# Designing an antibody Fv against ISG20L2

How can an antibody cover a surface on which aromatic rings lie among lysines and arginines? The rings favor burial against nonpolar side chains, while the charges need either water or a polar partner. That was the problem posed by this site on the human exonuclease ISG20L2.

The target sequence: PRKMVAIDCEMVGTGPKGHVSSLARCSIVNYNGDVLYDEYILPPCHIVDYRTRWSGIRKQHMVNATPFKIARGQILKILTGKIVVGHAIHNDFKALQYFHPKSLTRDTSHIPPLNRKADCPENATMSLKHLTKKLLNRDIQVGKSGHSSVEDAQATMELYKLVEVEWEEHLARNPP

The starting Fv: VH: QVQLVQSGAEVKKPGASVKVSCKASGYTFTAYYMHWVRQAPGQGLEWVGWINPYTGDTFYAQKFRGRVTMTRDTSISTAYMELSRLRSDDTAVYYCARSGTYYYDSGPRFDPWGRGTLVTVSS VL: QAVLTQPPSVSGAPGQRVTISCTGSSSDIGLGYDVHWYQQLPGTAPKLLIYDNSNRPSGVPDRFSGSKSGTSASLAITGLQAEDEADYYCQSYDSSLEGWVFGGGTQLTVL

Backbone model:
Amino acid sequence: PRKMVAIDCEMVGTGPKGHVSSLARCSIVNYNGDVLYDEYILPPCHIVDYRTRWSGIRKQHMVNATPFKIARGQILKILTGKIVVGHAIHNDFKALQYFHPKSLTRDTSHIPPLNRKADCPENATMSLKHLTKKLLNRDIQVGKSGHSSVEDAQATMELYKLVEVEWEEHLARNPP
Amino acid sequence: QVQLVQSGAEVKKPGASVKVSCKASGYTFTAYYMHWVRQAPGQGLEWVGWINPYTGDTFYAQKFRGRVTMTRDTSISTAYMELSRLRSDDTAVYYCARSGTYYYDSGPRFDPWGRGTLVTVSS
Amino acid sequence: QAVLTQPPSVSGAPGQRVTISCTGSSSDIGLGYDVHWYQQLPGTAPKLLIYDNSNRPSGVPDRFSGSKSGTSASLAITGLQAEDEADYYCQSYDSSLEGWVFGGGTQLTVL
């Protein structure tokens, strides 16, 4: 059986006026929530806006951060061949500049049974914070110092487990 | 309509450099990767690399690292590929081709392709 | 050298069915990456023919179809027509090379 991991990334602003989103942290956890990878990542371009309120990234985090090209290689090695769970995961894969196979991708922002459990419309895109509060009775992204990608990846894996059996059977009958 | 218009044919001597352009229209230039693919006469397709026009990031096939540079000018929606220290076996048609950055953005397939730019390297 | 393996040529008479195979490895097609097919008419640029293994873009006749299984993919052309005479390339992504990879191409001759 294939192993399953969950991923979450944090971005900073690069490029003109800081409008380009560039990867600055990535966390990967296994099925049990153990951390397999958690690194601050130095974008190849000048950081214009740390976006600290959301990203949690500060200048000191970049001092010894792993350069993007190296970090990307490490991350892709972990993801290859695994089912990867994320929330709005297209943003993470775009930041990694990476195509993970569709059949091995799980996006908790697009799982109708998960929305149903949270008493949300099936086709609505719900935030990770909202789903986590409703379904796990937990507050994440608490405080004023930004999100924790480890915390968010762990929450994402726990959310997926709530619908895993149903959704895996659905995907087997309806391959992407 | 989505179009990729490439610069005209080039004749170069060994050791020179060539810079081929690819002007995009009909779509948001920065929302898609731009690829370069070459085809020597009578031969198959060989991927050279890509550029992300949004970030400026590039990735080159190992065979071309150290000789190829891909750039872009977002103000005129144009991608460029420069190949240096040309050899006779670099004679080929060089195509630009667009791909998505995620499956919803056309995914990893190439569509459309430019018409190609013939680069001839001869003494 | 092509990463994906295709027969160098195939032929068929008008009205017949032909298939073109595309064989990859455990790091590309076998890992679950989709296969795309391109048609290149003589003297022209390649054109997308089949994407994501089996989907046809608008304007491609339904006599072109694709499939994928294991480490291989196949392009089938039914009702063969003279205008189908072209080179056909498969394409996928390979994780070990971290790159887009093509087959060596198949020249289709309509007899």

Nothing was measured in a laboratory: every structure and every outcome was a computed prediction. H: and L: mark the antibody's heavy and light chains, and residues without a prefix belong to the target. Numbering is sequential along each chain and follows no antibody scheme.

In the starting model, H:Tyr33, H:Tyr103, H:Pro108 and L:Trp100 gathered around the target's Phe99. Acidic side chains met the nearby charges, with H:Asp105 at Lys94, L:Asp34 and L:Asp52 at Lys102, and L:Glu98 at Arg72. This design was the first reference, meaning the best so far, from which each variant was made and against which it was judged.

Variant 1. H:Asp105→Glu weakened predicted binding. The aspartate in CDR-H3 had formed a salt bridge with Lys94, whereas glutamate found no lasting partner, and H:Tyr102 also lost its packing against that lysine. Since the charge was unchanged, the extra methylene probably suited the loop's geometry less well.

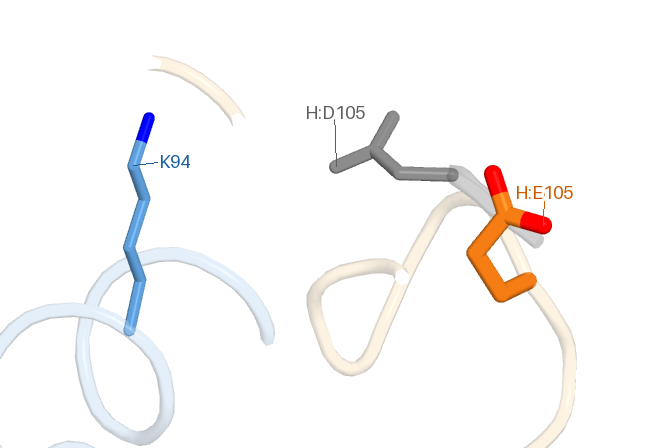
H:Asp105→Glu is shown beside Lys94, with the old side chain in gray, the new one in orange and the target in blue. These views use one predicted model apiece and draw its polar contacts as dashes; the description keeps to bonds found in a majority of the models.

Variant 2. H:Gly100→Val/H:Asp105→Trp made the Fv far less likely to bind, by the model. The glycine had grazed Phe99 and the aspartate had paired with Lys94, but now the antibody could not be placed reliably. Added bulk in CDR-H3 may have been responsible, though the two edits were not separated.

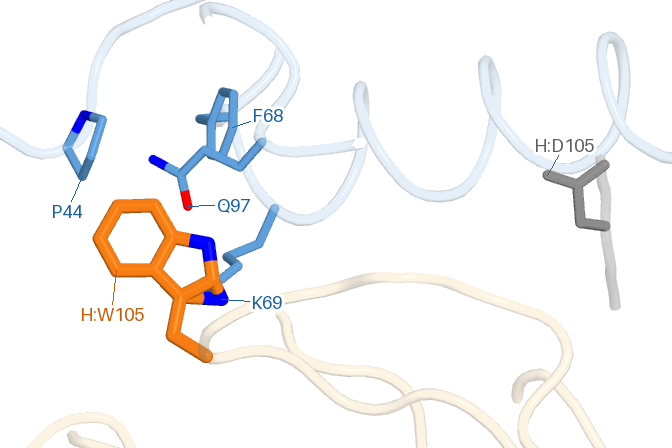
H:Asp105→Trp appears with Pro44, Phe68, Lys69 and Gln97, the old binder overlaid on the new pose.

Variant 3. With H:Ala31→Ser/H:Asn52→Ser, predicted binding was much weaker. H:31, in CDR-H1, had no stable contact before or after, and shortening H:52, in CDR-H2, removed only a faint touch on Gln97. The contacts did not explain so large a loss.

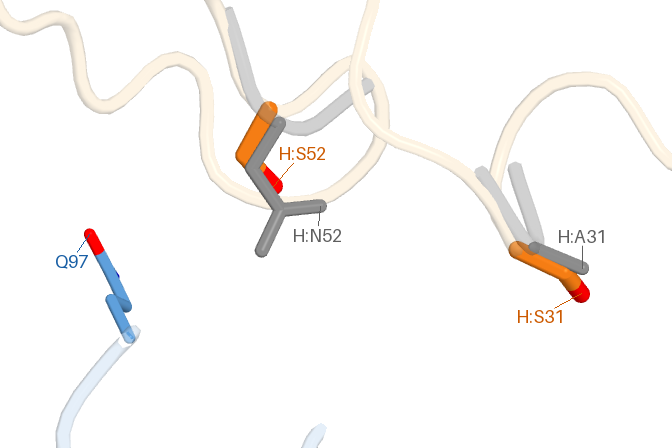
H:Asn52→Ser and H:Ala31→Ser are drawn with the target's Gln97.

Variant 4. H:Ala31→Ser/L:Ser27→Asp left predicted binding about the same. Both positions, each in its chain's first CDR, stayed out of steady contact with the target, so the new carboxylate gained no partner there. The starting design remained the reference.

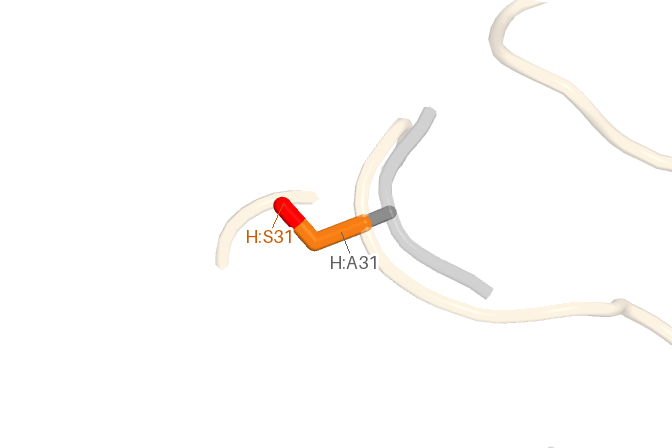
H:Ala31→Ser is shown with no target residue near enough to draw.

Variant 5. By the model, H:Ala31→Ser/H:Thr55→Glu was far less likely to bind. The CDR-H2 threonine had lain lightly against Val20 and Cys45, and the variant yielded no trustworthy arrangement of the complex. A charge beside those nonpolar residues could have been costly, but the glutamate was never tested alone.

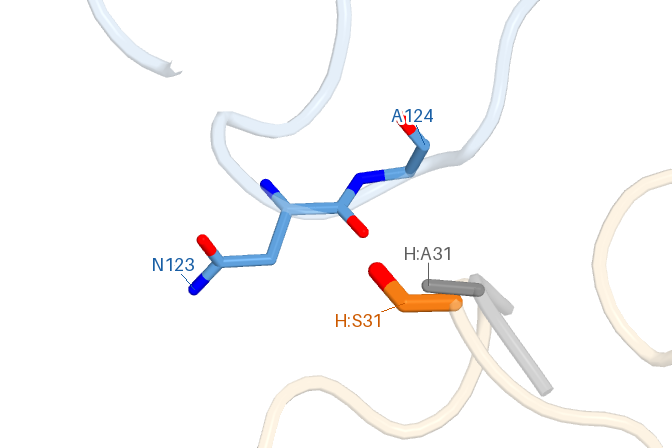
H:Ala31→Ser appears with Asn123 and Ala124, the old binder superimposed on the new pose.

Variant 6. H:Ala31→Ser/H:Asp57→Phe/H:Thr58→Glu made predicted binding much stronger. In CDR-H2, H:Asp57 had hydrogen-bonded to Gln97, while the phenylalanine lay against Phe68, Lys69 and Arg72. H:58, previously without a partner, gained a salt bridge and a backbone hydrogen bond to Lys69, and H:31 stayed unengaged. Lysine and arginine have hydrocarbon stems beneath their charged tips, so a ring beside an acid plausibly suited this patch, although no single edit could be credited. The gain came despite losing the bridge from H:Asp105 to Lys94. All three edits entered the new reference.

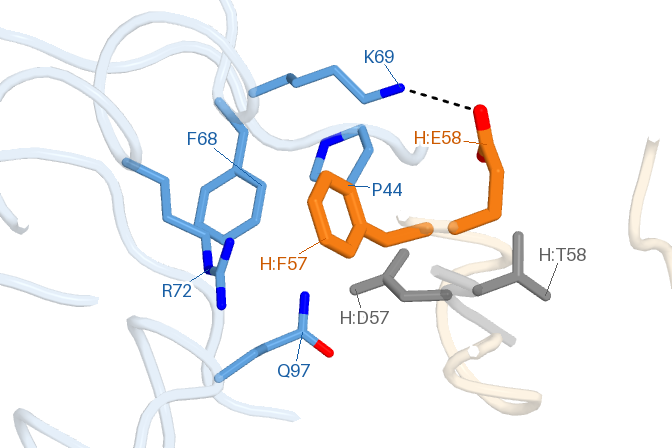
H:Asp57→Phe/H:Thr58→Glu is shown among Pro44, Phe68, Lys69, Arg72 and Gln97.

Variant 7. After H:Ser106→Lys, the Fv was about as likely to bind, by the model. Neither side chain at this CDR-H3 position held on to the target. Elsewhere some packing shifted and H:Glu58 lost its salt bridge to Lys69, suggesting that this pairing was dispensable. The lysine was not kept.

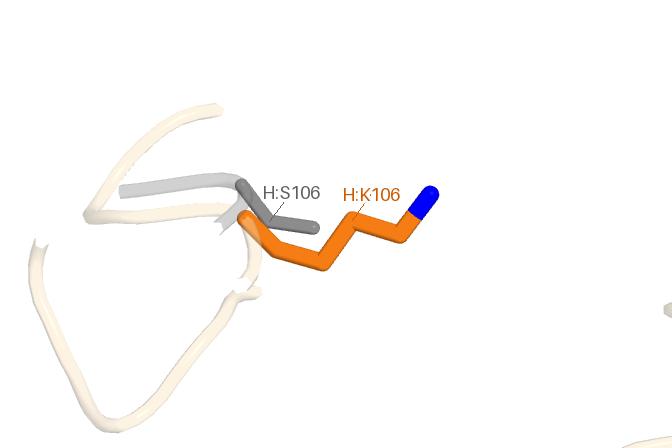
H:Ser106→Lys is drawn without target residues, none being close.

Variant 8. Predicted binding was far weaker with H:Phe59→Tyr/H:Tyr103→His/H:Gly107→Met. In CDR-H3, H:Tyr103 had spanned His90, Phe99 and Lys102, but the smaller histidine scarcely reached Phe99. Methionine pressed against Phe99 where glycine had only brushed it, and either ring at H:59 just skimmed Arg72. Lost aromatic coverage, crowding in the loop, or both could have accounted for the drop.

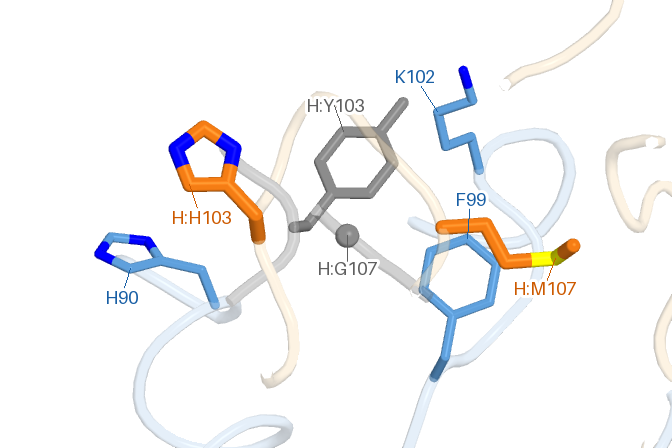
H:Tyr103→His/H:Gly107→Met is seen with His90, Phe99 and Lys102.

Variant 9. H:Tyr33→Phe/L:Asp28→Asn/L:Asp34→Glu/L:Asn55→Glu was slightly more likely to bind, by the model. In the reference, the CDR-H1 tyrosine rested on Gln97, and without its hydroxyl the ring reached Phe99 too. In CDR-L1, L:34 traded its salt bridge with Lys102 for packing and a hydrogen bond to that residue's backbone. L:28 and L:55 made no persistent contact in either form. The source of the small gain was unresolved, and all four edits were carried forward.

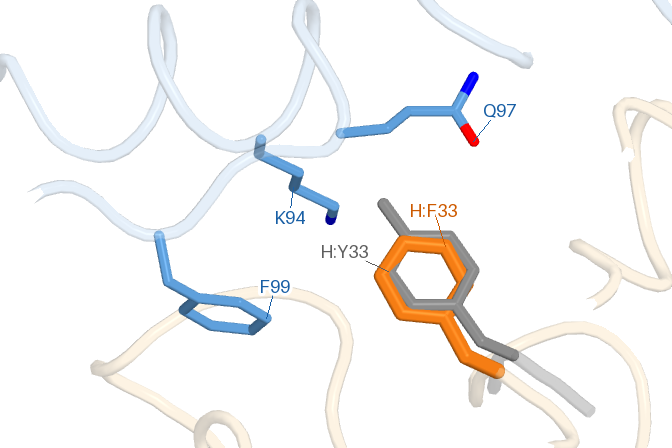
H:Tyr33→Phe is shown with Lys94, Gln97 and Phe99.

Variant 10. With H:Phe57→Leu/H:Ser106→Gln/L:Asp52→Glu, predicted binding was slightly stronger. Leucine kept the contact with Phe68 and leaned on Pro44 in place of Lys69, suggesting that a nonpolar side chain could serve here without being aromatic. In CDR-L2, the longer acid preserved the salt bridge to Lys102, while H:106 still had no partner. This variant became the reference.

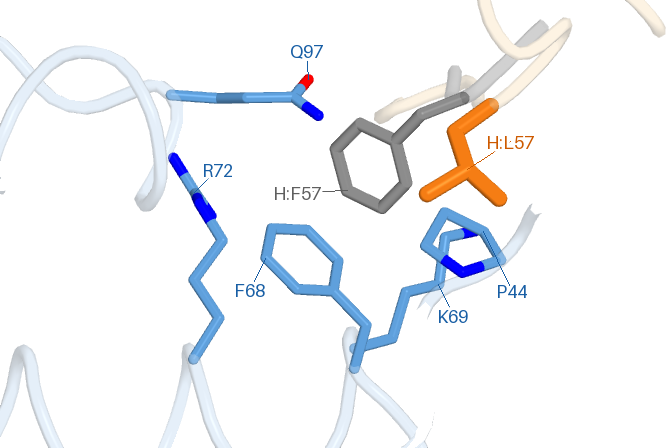
H:Phe57→Leu appears among Pro44, Phe68, Lys69, Arg72 and Gln97.

Variant 11. H:Gly107→Ile left the Fv far less likely to bind, by the model. Glycine had sat at the edge of Phe99, and with isoleucine no dependable pose emerged. Together with the methionine variant, this suggested that CDR-H3 needed either glycine's small size or its backbone freedom here.

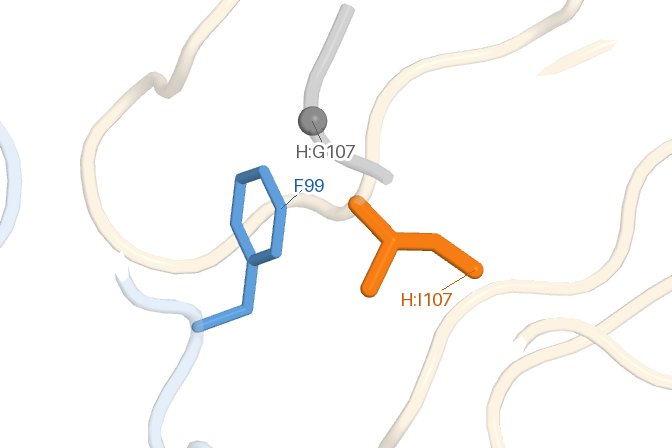
H:Gly107→Ile is drawn beside Phe99.

Variant 12. Reverting H:Gln106→Ser made little difference to predicted binding. Neither residue engaged the target steadily, and the reference kept its glutamine. The small gain in variant 10 therefore probably came from H:Leu57, L:Glu52 or the two together.

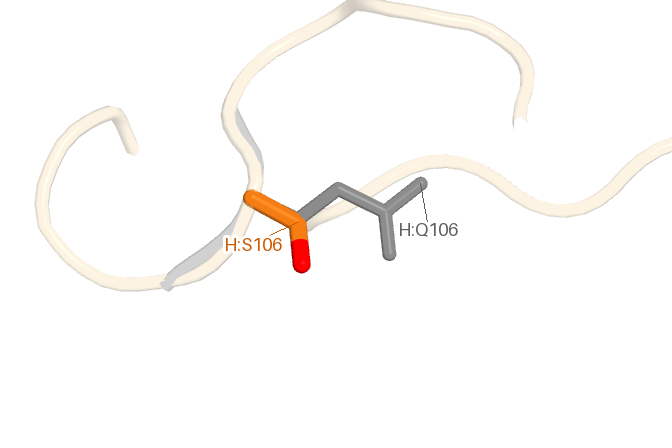
H:Gln106→Ser is shown with no target residue within drawing range.

Variant 13. Predicted binding was weaker after H:Pro108→Ile. Both side chains rested against Phe99, so that contact alone did not explain the result. However, nearby H:Tyr104 lost its hold on His90. Proline restricts the backbone and may have kept CDR-H3 in a shape that isoleucine could not maintain.

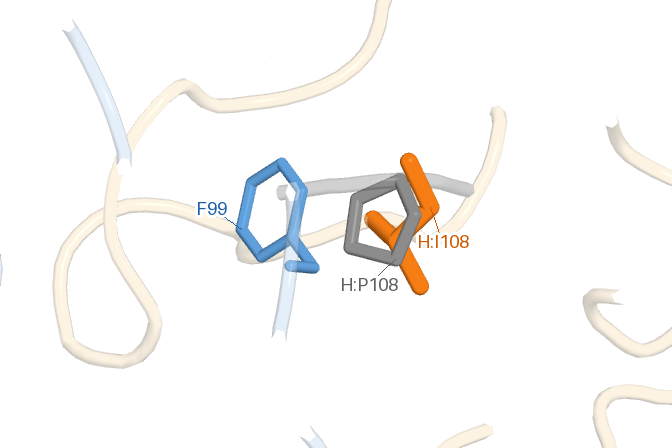
H:Pro108→Ile is seen next to Phe99.

Variant 14. The reversion L:Asn28→Asp was about as likely to bind as the reference, by the model. Neither the amide nor the acid had a stable target contact, which suggested that this CDR-L1 position had added little in variant 9. The asparagine stayed.

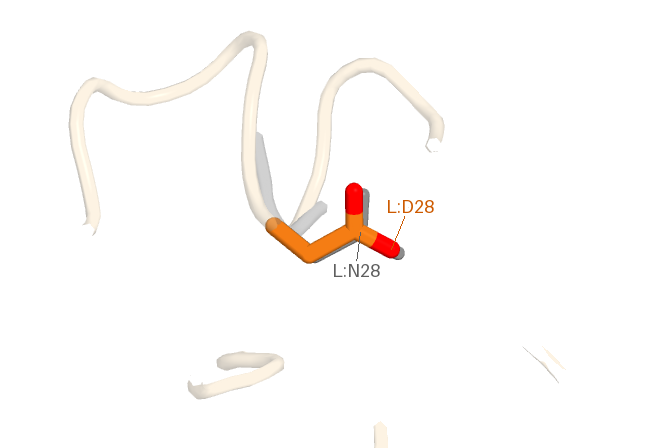
L:Asn28→Asp appears alone, with no target residue close enough to include.

The best design overall was variant 10, with predicted binding far stronger than at the start. It carried H:Ala31→Ser/H:Tyr33→Phe/H:Asp57→Leu/H:Thr58→Glu/H:Ser106→Gln and L:Asp28→Asn/L:Asp34→Glu/L:Asp52→Glu/L:Asn55→Glu.

Its sequence: VH: QVQLVQSGAEVKKPGASVKVSCKASGYTFTSYFMHWVRQAPGQGLEWVGWINPYTGLEFYAQKFRGRVTMTRDTSISTAYMELSRLRSDDTAVYYCARSGTYYYDQGPRFDPWGRGTLVTVSS VL: QAVLTQPPSVSGAPGQRVTISCTGSSSNIGLGYEVHWYQQLPGTAPKLLIYENSERPSGVPDRFSGSKSGTSASLAITGLQAEDEADYYCQSYDSSLEGWVFGGGTQLTVL

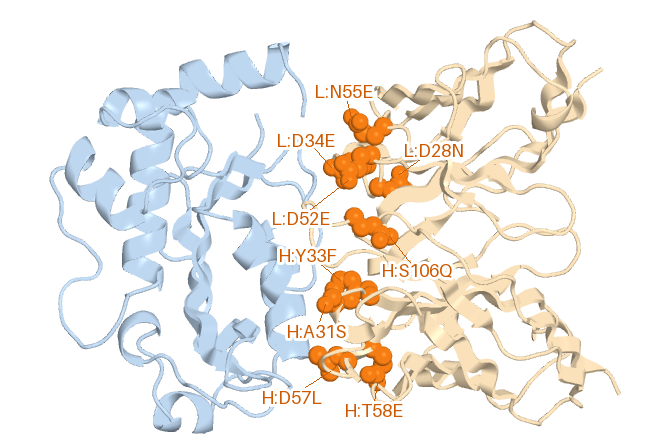
The whole final complex is shown with the target in pale blue, the binder in pale orange and the side chains that differ from the start as orange spheres.

So what did this target want? The predictions favored a nonpolar enclosure for Phe99, built from H:Phe33, H:Tyr103, H:Pro108 and L:Trp100, with H:Tyr102 and H:Tyr104 covering His90 and H:Trp50 against Gln97. Near Phe68 and Lys69, they favored leucine or phenylalanine at H:57 together with glutamate at H:58, whose final contact was a backbone hydrogen bond. Acids at L:34 and L:52 met Lys102 in every reference.

The model was largely indifferent to the substitutions tried at H:106 and L:28. It disfavored enlarging H:Gly107, replacing H:Pro108 with isoleucine and lengthening H:Asp105. Combined edits also gave reason for caution about shrinking H:Tyr103 or H:Asn52, enlarging H:Gly100 or charging H:Thr55. Above all, the predictions favored preserving CDR-H3 around Phe99 while CDR-H2 supplied a hydrophobic side chain beside an acidic one.